Reading a nanobody interface on the PQQ synthesis protein PqqD, one change at a time

The target is coenzyme PQQ synthesis protein D (PqqD) from bacteria, a small protein that helps make the redox cofactor PQQ; the chain used here may be one domain of a longer protein. The binder is a nanobody, a single antibody domain that meets its target mainly through three loops, CDR1, CDR2 and CDR3. The structures and the effects on binding described below were all computed, and none has been tested in the laboratory. Residues are numbered sequentially along each chain shown, not by an antibody scheme.

Target sequence: MKNKTKTRKLSANYMDIVFIKNADIQWRVKENGIVEVDMVNKGFFNSIAQKFFHRPRVSHIALDKYGTTLWLALDGTATVNDVLEKMKEAFPEEQDKMLNRVVQFLTTLESWKFISR

Starting nanobody sequence: QVQLVESGGGSVQAGGSLRLSCAASGQTSSIYQMGWFRQAPGKEREGVAALLTSGFMTYYADSVKGRFTVSLDNAKNTVYLQMNSLKPEDTALYYCAAGIRRDPITIEPGEYDYWGQGTQVTVSA

Predicted structure:
Amino acid sequence: MKNKTKTRKLSANYMDIVFIKNADIQWRVKENGIVEVDMVNKGFFNSIAQKFFHRPRVSHIALDKYGTTLWLALDGTATVNDVLEKMKEAFPEEQDKMLNRVVQFLTTLESWKFISR
Amino acid sequence: QVQLVESGGGSVQAGGSLRLSCAASGQTSSIYQMGWFRQAPGKEREGVAALLTSGFMTYYADSVKGRFTVSLDNAKNTVYLQMNSLKPEDTALYYCAAGIRRDPITIEPGEYDYWGQGTQVTVSA
Repeated sequence: MKNKTKTRKLSANYMDIVFIKNADIQWRVKENGIVEVDMVNKGFFNSIAQKFFHRPRVSHIALDKYGTTLWLALDGTATVNDVLEKMKEAFPEEQDKMLNRVVQFLTTLESWKFISR
Repeated sequence: QVQLVESGGGSVQAGGSLRLSCAASGQTSSIYQMGWFRQAPGKEREGVAALLTSGFMTYYADSVKGRFTVSLDNAKNTVYLQMNSLKPEDTALYYCAAGIRRDPITIEPGEYDYWGQGTQVTVSA
């Protein structure tokens, strides 16, 4: 059990969450060190031929240095607090706003189903 | 209510560079993503680049990847498109767009809510 003192507040409970990358999401580390994630777009066809022979459109999304660091910190065991501490260590001059940024990005990834709790 | 004003268009020879700007005003805190689009004569409007205003992600059309860079200055509410190694096929009217819905990052025009008037980019051989 990661926290035996238990989370009694919403913010403490959130900080203990371990987000897991969705195994269906394909991603890679590019030569320049950034993470690129494949996002399968929902079916939208602009022609009849596309409707009959089309595979779902795949977008290759580049993460920046912050997104890359955060994505790679999600190792299957890291809590939100662990991710936050890694981000603060990697970007020490931006610590004051890092909690909000981490929460915003994790919320975005969760809403897009890139990660789950 | 968001207003978008593009600038920085012009004429340049192939291999040259241009930097487009898009100043956003009004309820800019509602903007979730910003995108650049272009339309050449006789062609459909196509997405060029996009970024989330919260940061972390950018997306580029394959035809411009490695040559164009989108960026945001949150303090100025201004998004930029740095265009390098320009080719004649980059000639188009370039539009800035803003999306206020919390949809996944995209260069699909139908996902954008507000549009600028456009700035012309002409690349001669």

The site combines a strand edge, running from the target's Ser59 to Asp64, with nearby helices that supply Tyr66, Arg101, Phe105 and Trp112. Much of this surface is greasy or aromatic, with charge at its margins. In the starting model, CDR2 lay along the strand: the binder's Phe56 and Thr58 paired with it through their backbones, while Met57 sat against Ile61, Leu63, Phe105 and Trp112. Tyr32 of CDR1 and Pro104 and Ile105 of CDR3 gathered around Trp112, and the binder's Glu108 formed a salt bridge with the target's Arg57.

1. The first step modified the binder through Phe56Trp + Thr58Ser, both in CDR2, and its predicted affinity for the target rose. Phe56 had rested on the target's Tyr66, Arg101 and Phe105. Trp56 kept those neighbors and reached Gly67, Met87, Met98 and Val102 as well, while Ser58 kept the backbone pairing with Ala62 that Thr58 had made. The larger aromatic surface of tryptophan may account for the gain, though the two changes were not separated. This pair became the best design so far.

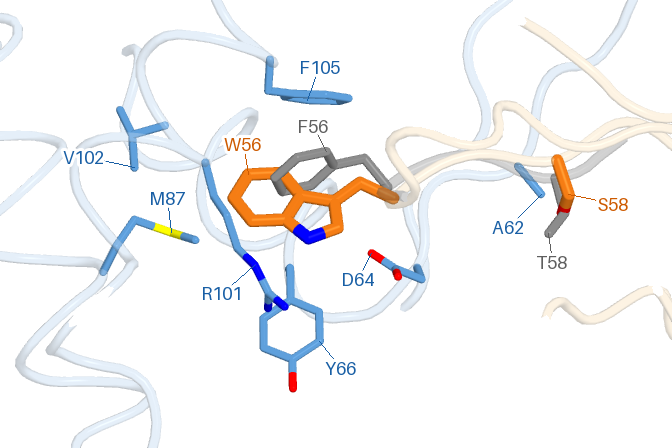
Phe56Trp + Thr58Ser, with the old side chains in gray, the new ones in orange and target residues including Asp64, Tyr66, Arg101 and Phe105 in blue. Dashes in these pictures mark polar contacts in a single prediction; the text follows the consensus of the predictions, so the two can differ.

2. With Arg102Leu applied in CDR3, binding to the target was presumably reduced. Arg102 had only grazed the target's Trp112, and Leu102 made no lasting contact at all. Elsewhere, Trp56 gained a further backbone hydrogen bond to Asp64, which did not rescue the prediction. The change swapped a long, positively charged side chain for a shorter, greasy one, but the contacts lost were too slight to explain the result. The best design so far kept Arg102.

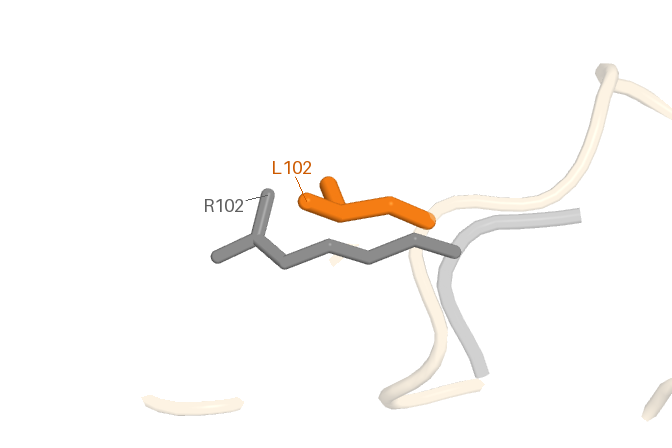
Arg102Leu in CDR3, where no target residue lies close enough to be drawn.

3. Judged against the best design so far, Tyr59Ile, in CDR2, conferred improved predicted binding to the target. Tyr59 had hydrogen-bonded to the target's Ser59 and lain against Ser59 and His60; Ile59 merely brushed both. Nearby, Trp56 gained a backbone hydrogen bond to Asp64 and contact with Leu70, but gave up its packing against Asp64, Met98 and Val102. Perhaps the polar tyrosine had gained little from its hydrogen bond, but the contacts alone do not account for the improvement. Ile59 was carried forward.

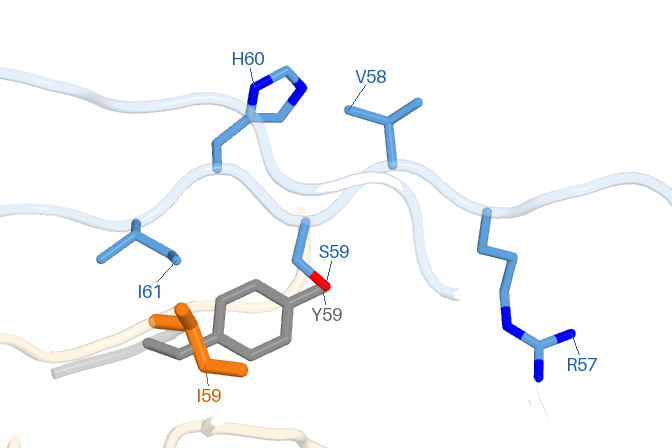
Tyr59Ile beside the target's Ser59, His60 and Ile61.

4. From what the model says, Trp56Phe + Ser58Thr, which restored both of the starting residues in CDR2, likely had no effect on binding. Phe56 kept the backbone bonds to Asp64 and the packing on Tyr66, Arg101 and Phe105. It lost Gly67, Leu70 and Met87 but touched Gln104. Thr58 paired with Ala62 just as Ser58 had. Either aromatic ring seems able to serve at position 56 once Ile59 is present, so the advantage seen in the first step may depend on its surroundings. The best design so far kept Trp56 and Ser58.

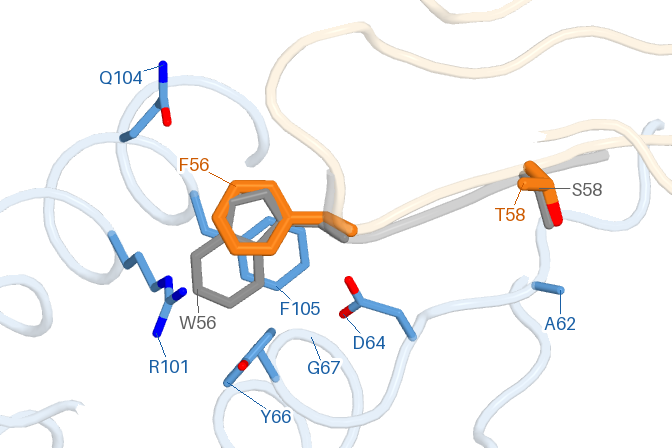
Trp56Phe + Ser58Thr near the target's Ala62, Asp64, Tyr66, Arg101 and Phe105.

5. The next step modified the binder through Glu111Gln, in CDR3, and its predicted affinity for the target held steady. Neither Glu111 nor Gln111 made a steady contact with the target. The change removed a negative charge while keeping nearly the same size and shape, and at a position away from the interface that charge probably matters little. The best design so far stayed as it was.

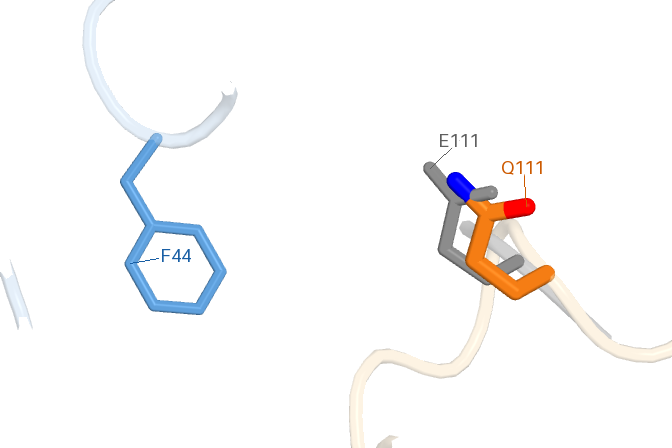
Glu111Gln in CDR3, with the target's Phe44 the only target residue drawn.

6. With Trp56Tyr + Ile105Tyr applied, binding to the target was presumably reduced, and by a wide margin. Trp56 had lain across Tyr66, Leu70, Arg101 and Phe105, and Ile105 of CDR3 had rested on the target's Ile61 and Trp112. The model could not place the new pair reliably, so no new contacts can be described. Each tyrosine brings a polar hydroxyl to a largely greasy spot, which may be part of the trouble, but the pair does not show which change did the harm. Neither was kept.

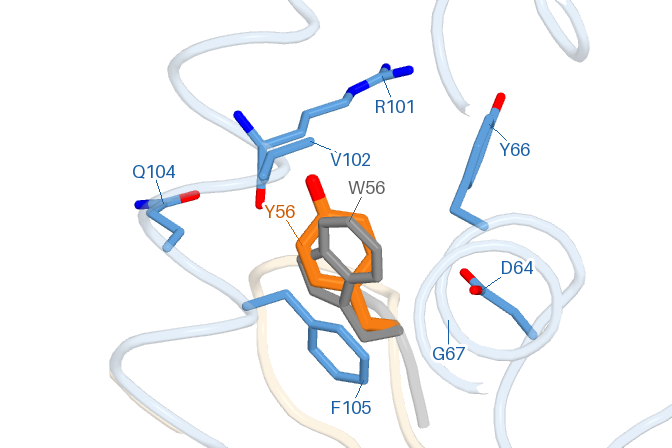
Trp56Tyr near the target's Asp64, Tyr66, Arg101 and Phe105.

7. Judged against the best design so far, Trp56Asp + Pro104Leu conferred sharply diminished predicted binding to the target. Trp56 had filled the aromatic and greasy patch around Tyr66 and Phe105, while Pro104 of CDR3 had sat against the target's Met39 and Trp112. Again the model gave no trustworthy placement. Aspartate is small and negatively charged, a likely poor substitute for a broad aromatic ring, though the part played by Pro104Leu remains unknown. The best design so far kept Trp56 and Pro104.

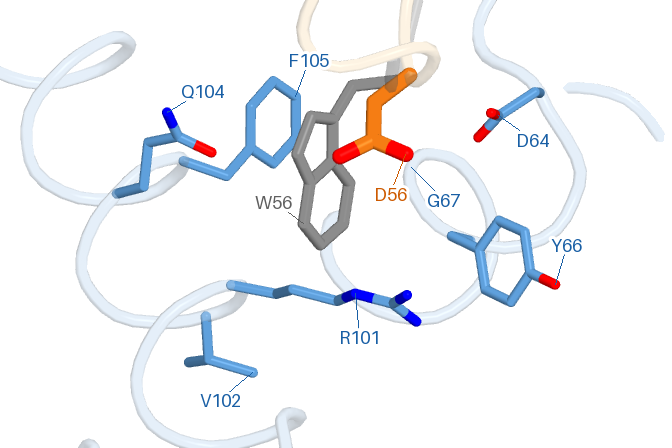
Trp56Asp laid onto the earlier design's pose, near the target's Asp64, Tyr66, Arg101 and Phe105.

8. From what the model says, Met57Lys + Asp103Thr likely diminished binding, and strongly. Met57 of CDR2 had been enclosed by the target's Ile61, Leu63, Phe105 and Trp112, while Asp103 of CDR3 had only skimmed Trp112. The variant, too, had no dependable pose. Lysine's positive charge would be costly to bury among greasy and aromatic neighbors, which is a plausible reason for the drop, although Asp103Thr was not tested apart from it. Met57 and Asp103 stayed.

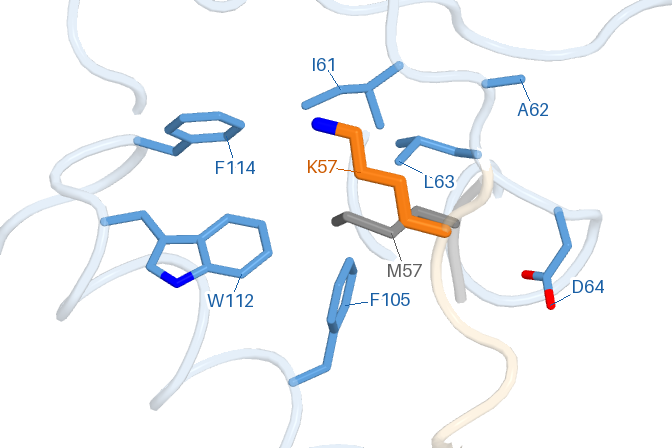
Met57Lys laid onto the earlier design's pose, near the target's Ile61, Leu63, Phe105 and Trp112.

9. Here the binder was modified through Tyr32Ile + Ser54Arg, and its predicted affinity for the target held steady. Tyr32 of CDR1 had lain against Trp112; Ile32 lost that steady contact. In CDR2, Ser54 had just reached the target's Gln104, whereas Arg54 lay firmly against it. Trp56 also exchanged its contact with Leu70 for ones with Asp64, Met98 and Val102. The loss at one loop may have been offset by the longer side chain at the other. The best design so far kept Tyr32 and Ser54.

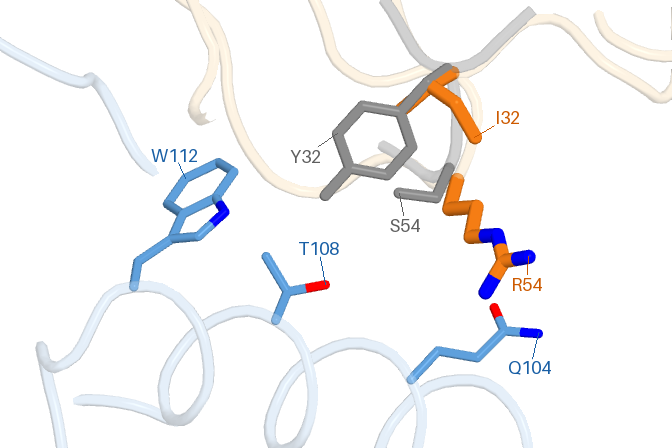
Tyr32Ile + Ser54Arg near the target's Gln104, Thr108 and Trp112.

10. With Tyr32Phe + Ser54Phe applied, binding to the target was presumably enhanced. Phe32 kept the contact with Trp112 that Tyr32 had made, without the hydroxyl. Phe54 lay against Gln104 and Thr108, where Ser54 had made only slight contact with Gln104. The backbone of the binder's Arg102 also gained a hydrogen bond to Trp112. Added aromatic surface may have helped, but the pair leaves the credit undivided. Phe32 and Phe54 both entered the best design so far.

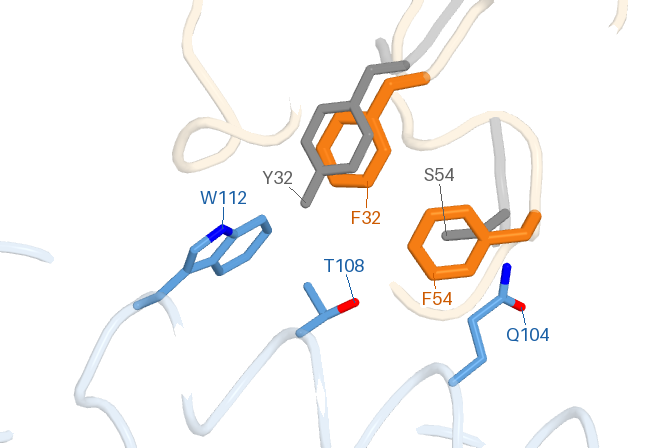
Tyr32Phe + Ser54Phe near the target's Gln104, Thr108 and Trp112.

11. Judged against the best design so far, Trp56Ala + Asp103Ser conferred far weaker predicted binding to the target. Ala56 kept both backbone hydrogen bonds to Asp64, but of the side-chain contacts only that with Phe105 survived; Tyr66, Gly67, Leu70, Met87 and Arg101 were lost. Ser103 skimmed Trp112 much as Asp103 had. The loss of the large ring is the likeliest cause, and it suggests that the backbone bonds at position 56 are not enough by themselves. The best design so far was unchanged.

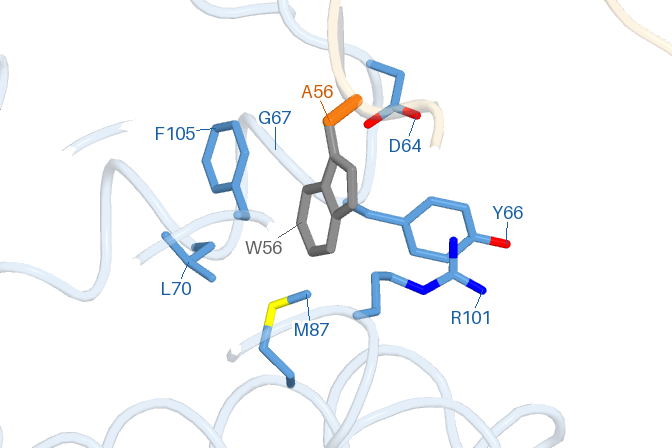
Trp56Ala near the target's Asp64, Tyr66, Leu70, Arg101 and Phe105.

12. From what the model says, Phe54Ser + Ile59Val, both in CDR2, likely had no effect on binding. Ser54 lost Phe54's contacts with Gln104 and Thr108. Val59 brushed the target's Ser59 and His60, where Ile59 had rested on Ser59. Valine is a slightly smaller relative of isoleucine, so it may serve nearly as well, and the ring at position 54 looks less essential than its contacts suggest. Phe54 and Ile59 remained in the best design so far.

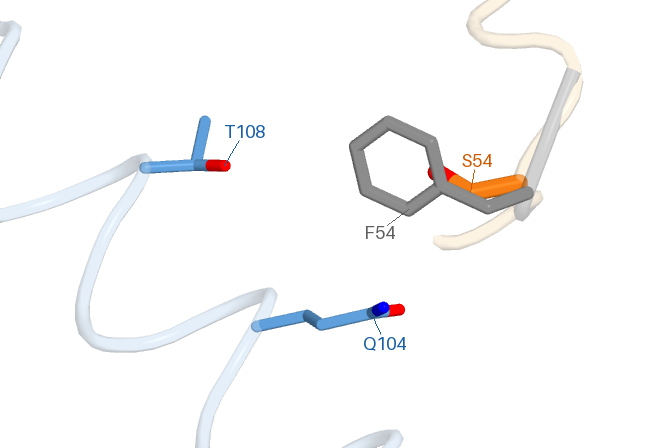
Phe54Ser near the target's Gln104 and Thr108.

13. This step modified the binder through Leu52Ser + Ser58Ala, and its predicted affinity for the target fell. Leu52 of CDR2 had lain against Trp112, and Ser52 did not reach it. Ala58 preserved the backbone pairing with Ala62. Around them, Phe32 and the backbone of Arg102 both lost their contacts with Trp112, while Phe54 gained contacts with Arg101 and Phe105. Replacing greasy leucine with small, polar serine may have weakened the grouping around Trp112. Neither change was carried forward.

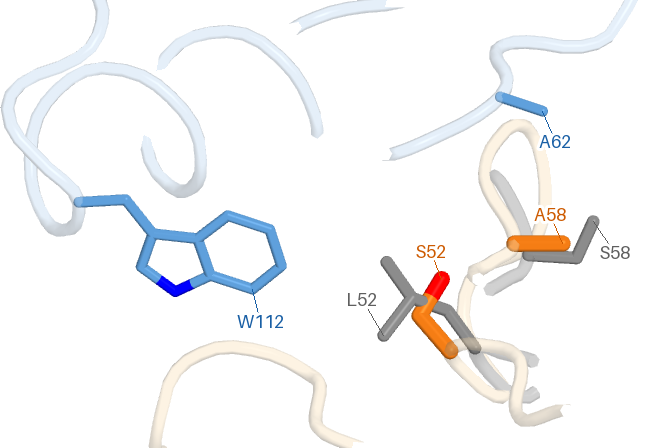
Leu52Ser + Ser58Ala near the target's Ala62 and Trp112.

14. With Gly55Asn + Glu108Met applied, binding to the target was presumably reduced. Gly55 of CDR2 and its replacement Asn55 both made only passing contact with Asp64. Glu108 of CDR3, which by now only grazed the target's Arg57, gave way to a methionine that made no steady contact. One possible factor is the loss of a negative charge near a positive one, but the small shifts in contact do not settle the matter. The best design so far kept Gly55 and Glu108.

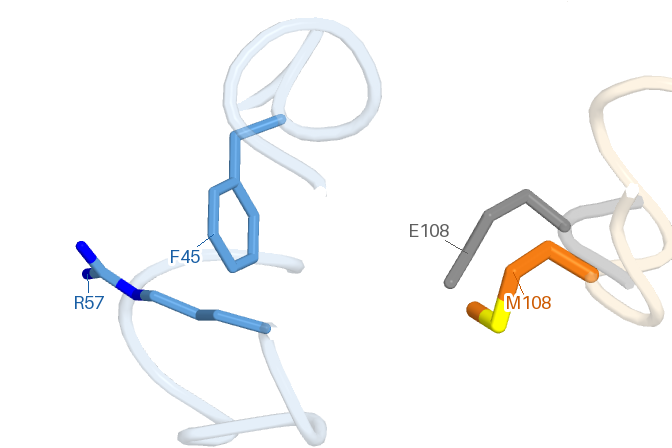
Glu108Met near the target's Phe45 and Arg57.

15. Judged against the best design so far, Met57Leu, in CDR2, conferred no change in predicted binding to the target. Leu57 touched the same residues as Met57: Ile61, Leu63, Phe105 and Trp112. Both side chains are uncharged, greasy and of similar size, which probably explains why one could stand in for the other. Met57 stayed in place.

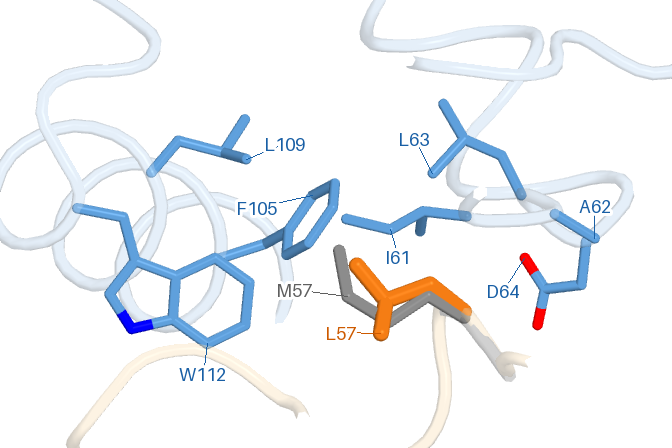
Met57Leu near the target's Ile61, Leu63, Phe105 and Trp112.

16. From what the model says, Ser58Pro + Glu108Trp likely diminished binding, and strongly. Ser58 had paired with Ala62 through its backbone; Pro58 lost that bond and only grazed Asp64. Trp108 lay against the target's Arg55 instead of approaching Arg57. The whole binder shifted, and Trp56 lost its backbone bonds to Asp64. Proline lacks the backbone N–H of other residues and is unusually rigid, so it may suit this pairing position poorly, but the bulky Trp108 could also have contributed. The best design so far kept Ser58 and Glu108.

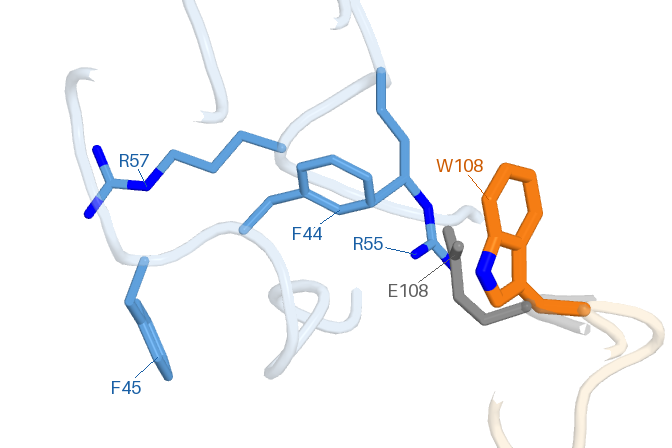
Glu108Trp near the target's Phe44, Phe45, Arg55 and Arg57.

17. The binder was next modified through Leu52Tyr + Asp103Leu, and its predicted affinity for the target fell sharply. Tyr52 still lay against Trp112, and Leu103 skimmed it as Asp103 had. Phe32, however, lost Trp112, Trp56 lost Leu70, and Met57 lost Leu63. New contacts between the binder's Thr53 and Phe54 and the target's Asn3 did not make up for this in the prediction. Tyrosine's greater bulk may have disturbed its neighbors, though Asp103Leu cannot be ruled out. Leu52 and Asp103 were retained.

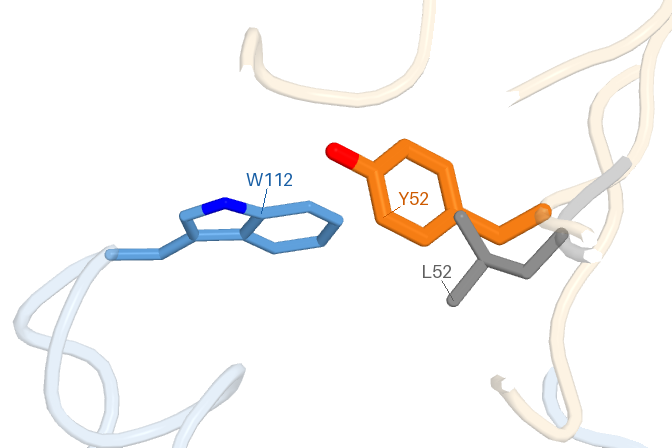
Leu52Tyr near the target's Trp112.

18. With Phe54Leu + Ser58Tyr applied, binding to the target was presumably maintained. Leu54 left Gln104 and Thr108, rested on Phe105 instead, and formed a backbone hydrogen bond to Arg101. Tyr58 kept the pairing with Ala62 and added contact with Asp64. Trp56 gave up one of its backbone bonds to Asp64 and its contact with Leu70, but gained packing on Asp64 and Met98. These gains and losses may roughly cancel. The best design so far remained unchanged.

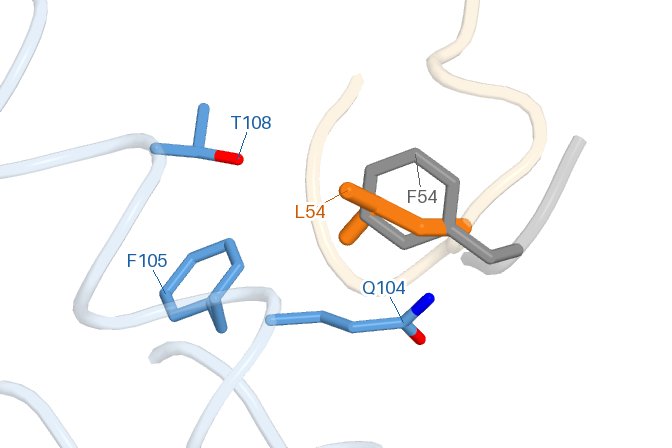
Phe54Leu near the target's Gln104, Phe105 and Thr108.

The best design overall is therefore the one reached at step 10. It differs from the starting nanobody by Tyr32Phe, Ser54Phe, Phe56Trp, Thr58Ser and Tyr59Ile, and is predicted to bind far better than that start.

Best nanobody sequence: QVQLVESGGGSVQAGGSLRLSCAASGQTSSIFQMGWFRQAPGKEREGVAALLTFGWMSIYADSVKGRFTVSLDNAKNTVYLQMNSLKPEDTALYYCAAGIRRDPITIEPGEYDYWGQGTQVTVSA

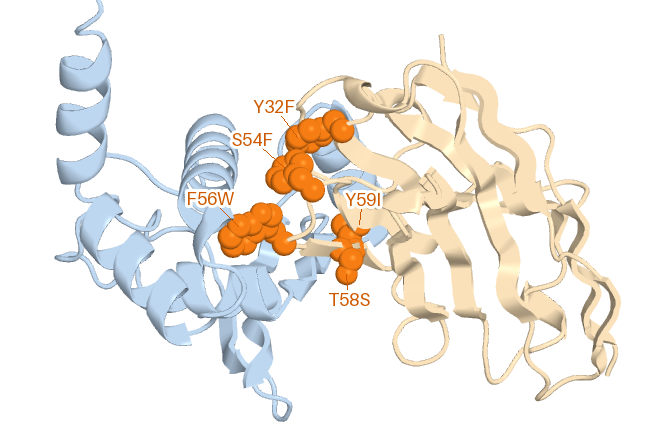
The whole complex, with the target in pale blue, the binder in pale orange and the side chains that differ from the start as orange spheres.

What this target wants from a binder, as far as the predictions show, is a greasy, largely aromatic CDR2 laid along its strand edge. Position 56 carries much of the interface and favors a large, nonpolar aromatic ring: tryptophan or phenylalanine. Alanine, aspartate and tyrosine all came with steep predicted losses, though always beside a second change. Position 57 favors an uncharged, greasy side chain, with methionine and leucine interchangeable; lysine is best avoided.

Position 58 works through its backbone, so serine, threonine, alanine and tyrosine all kept the pairing with Ala62, while proline lost it. At position 59, isoleucine was favored over tyrosine, and valine seemed an acceptable alternative. Position 54 is tolerant: phenylalanine was part of an improvement, yet serine and leucine later appeared to do about as well in paired changes.

Around the target's Trp112, the predictions favor leucine at position 52 and phenylalanine at position 32, although neither was tested alone. Pro104 and Ile105 also rest there and are sensible to keep, since the only changes to them came within pairs that failed badly in the model. Arg102 is worth keeping too, even though its contacts do not fully explain why. Gly55, Asp103 and Glu108 are safer left alone, as changes there appeared only in weaker pairs and their own effects remain unresolved. Glu111, away from the interface, can lose its charge at little predicted cost. Above all, the predictions warn against placing charge in the greasy center of the site or interrupting the backbone pairing along the strand.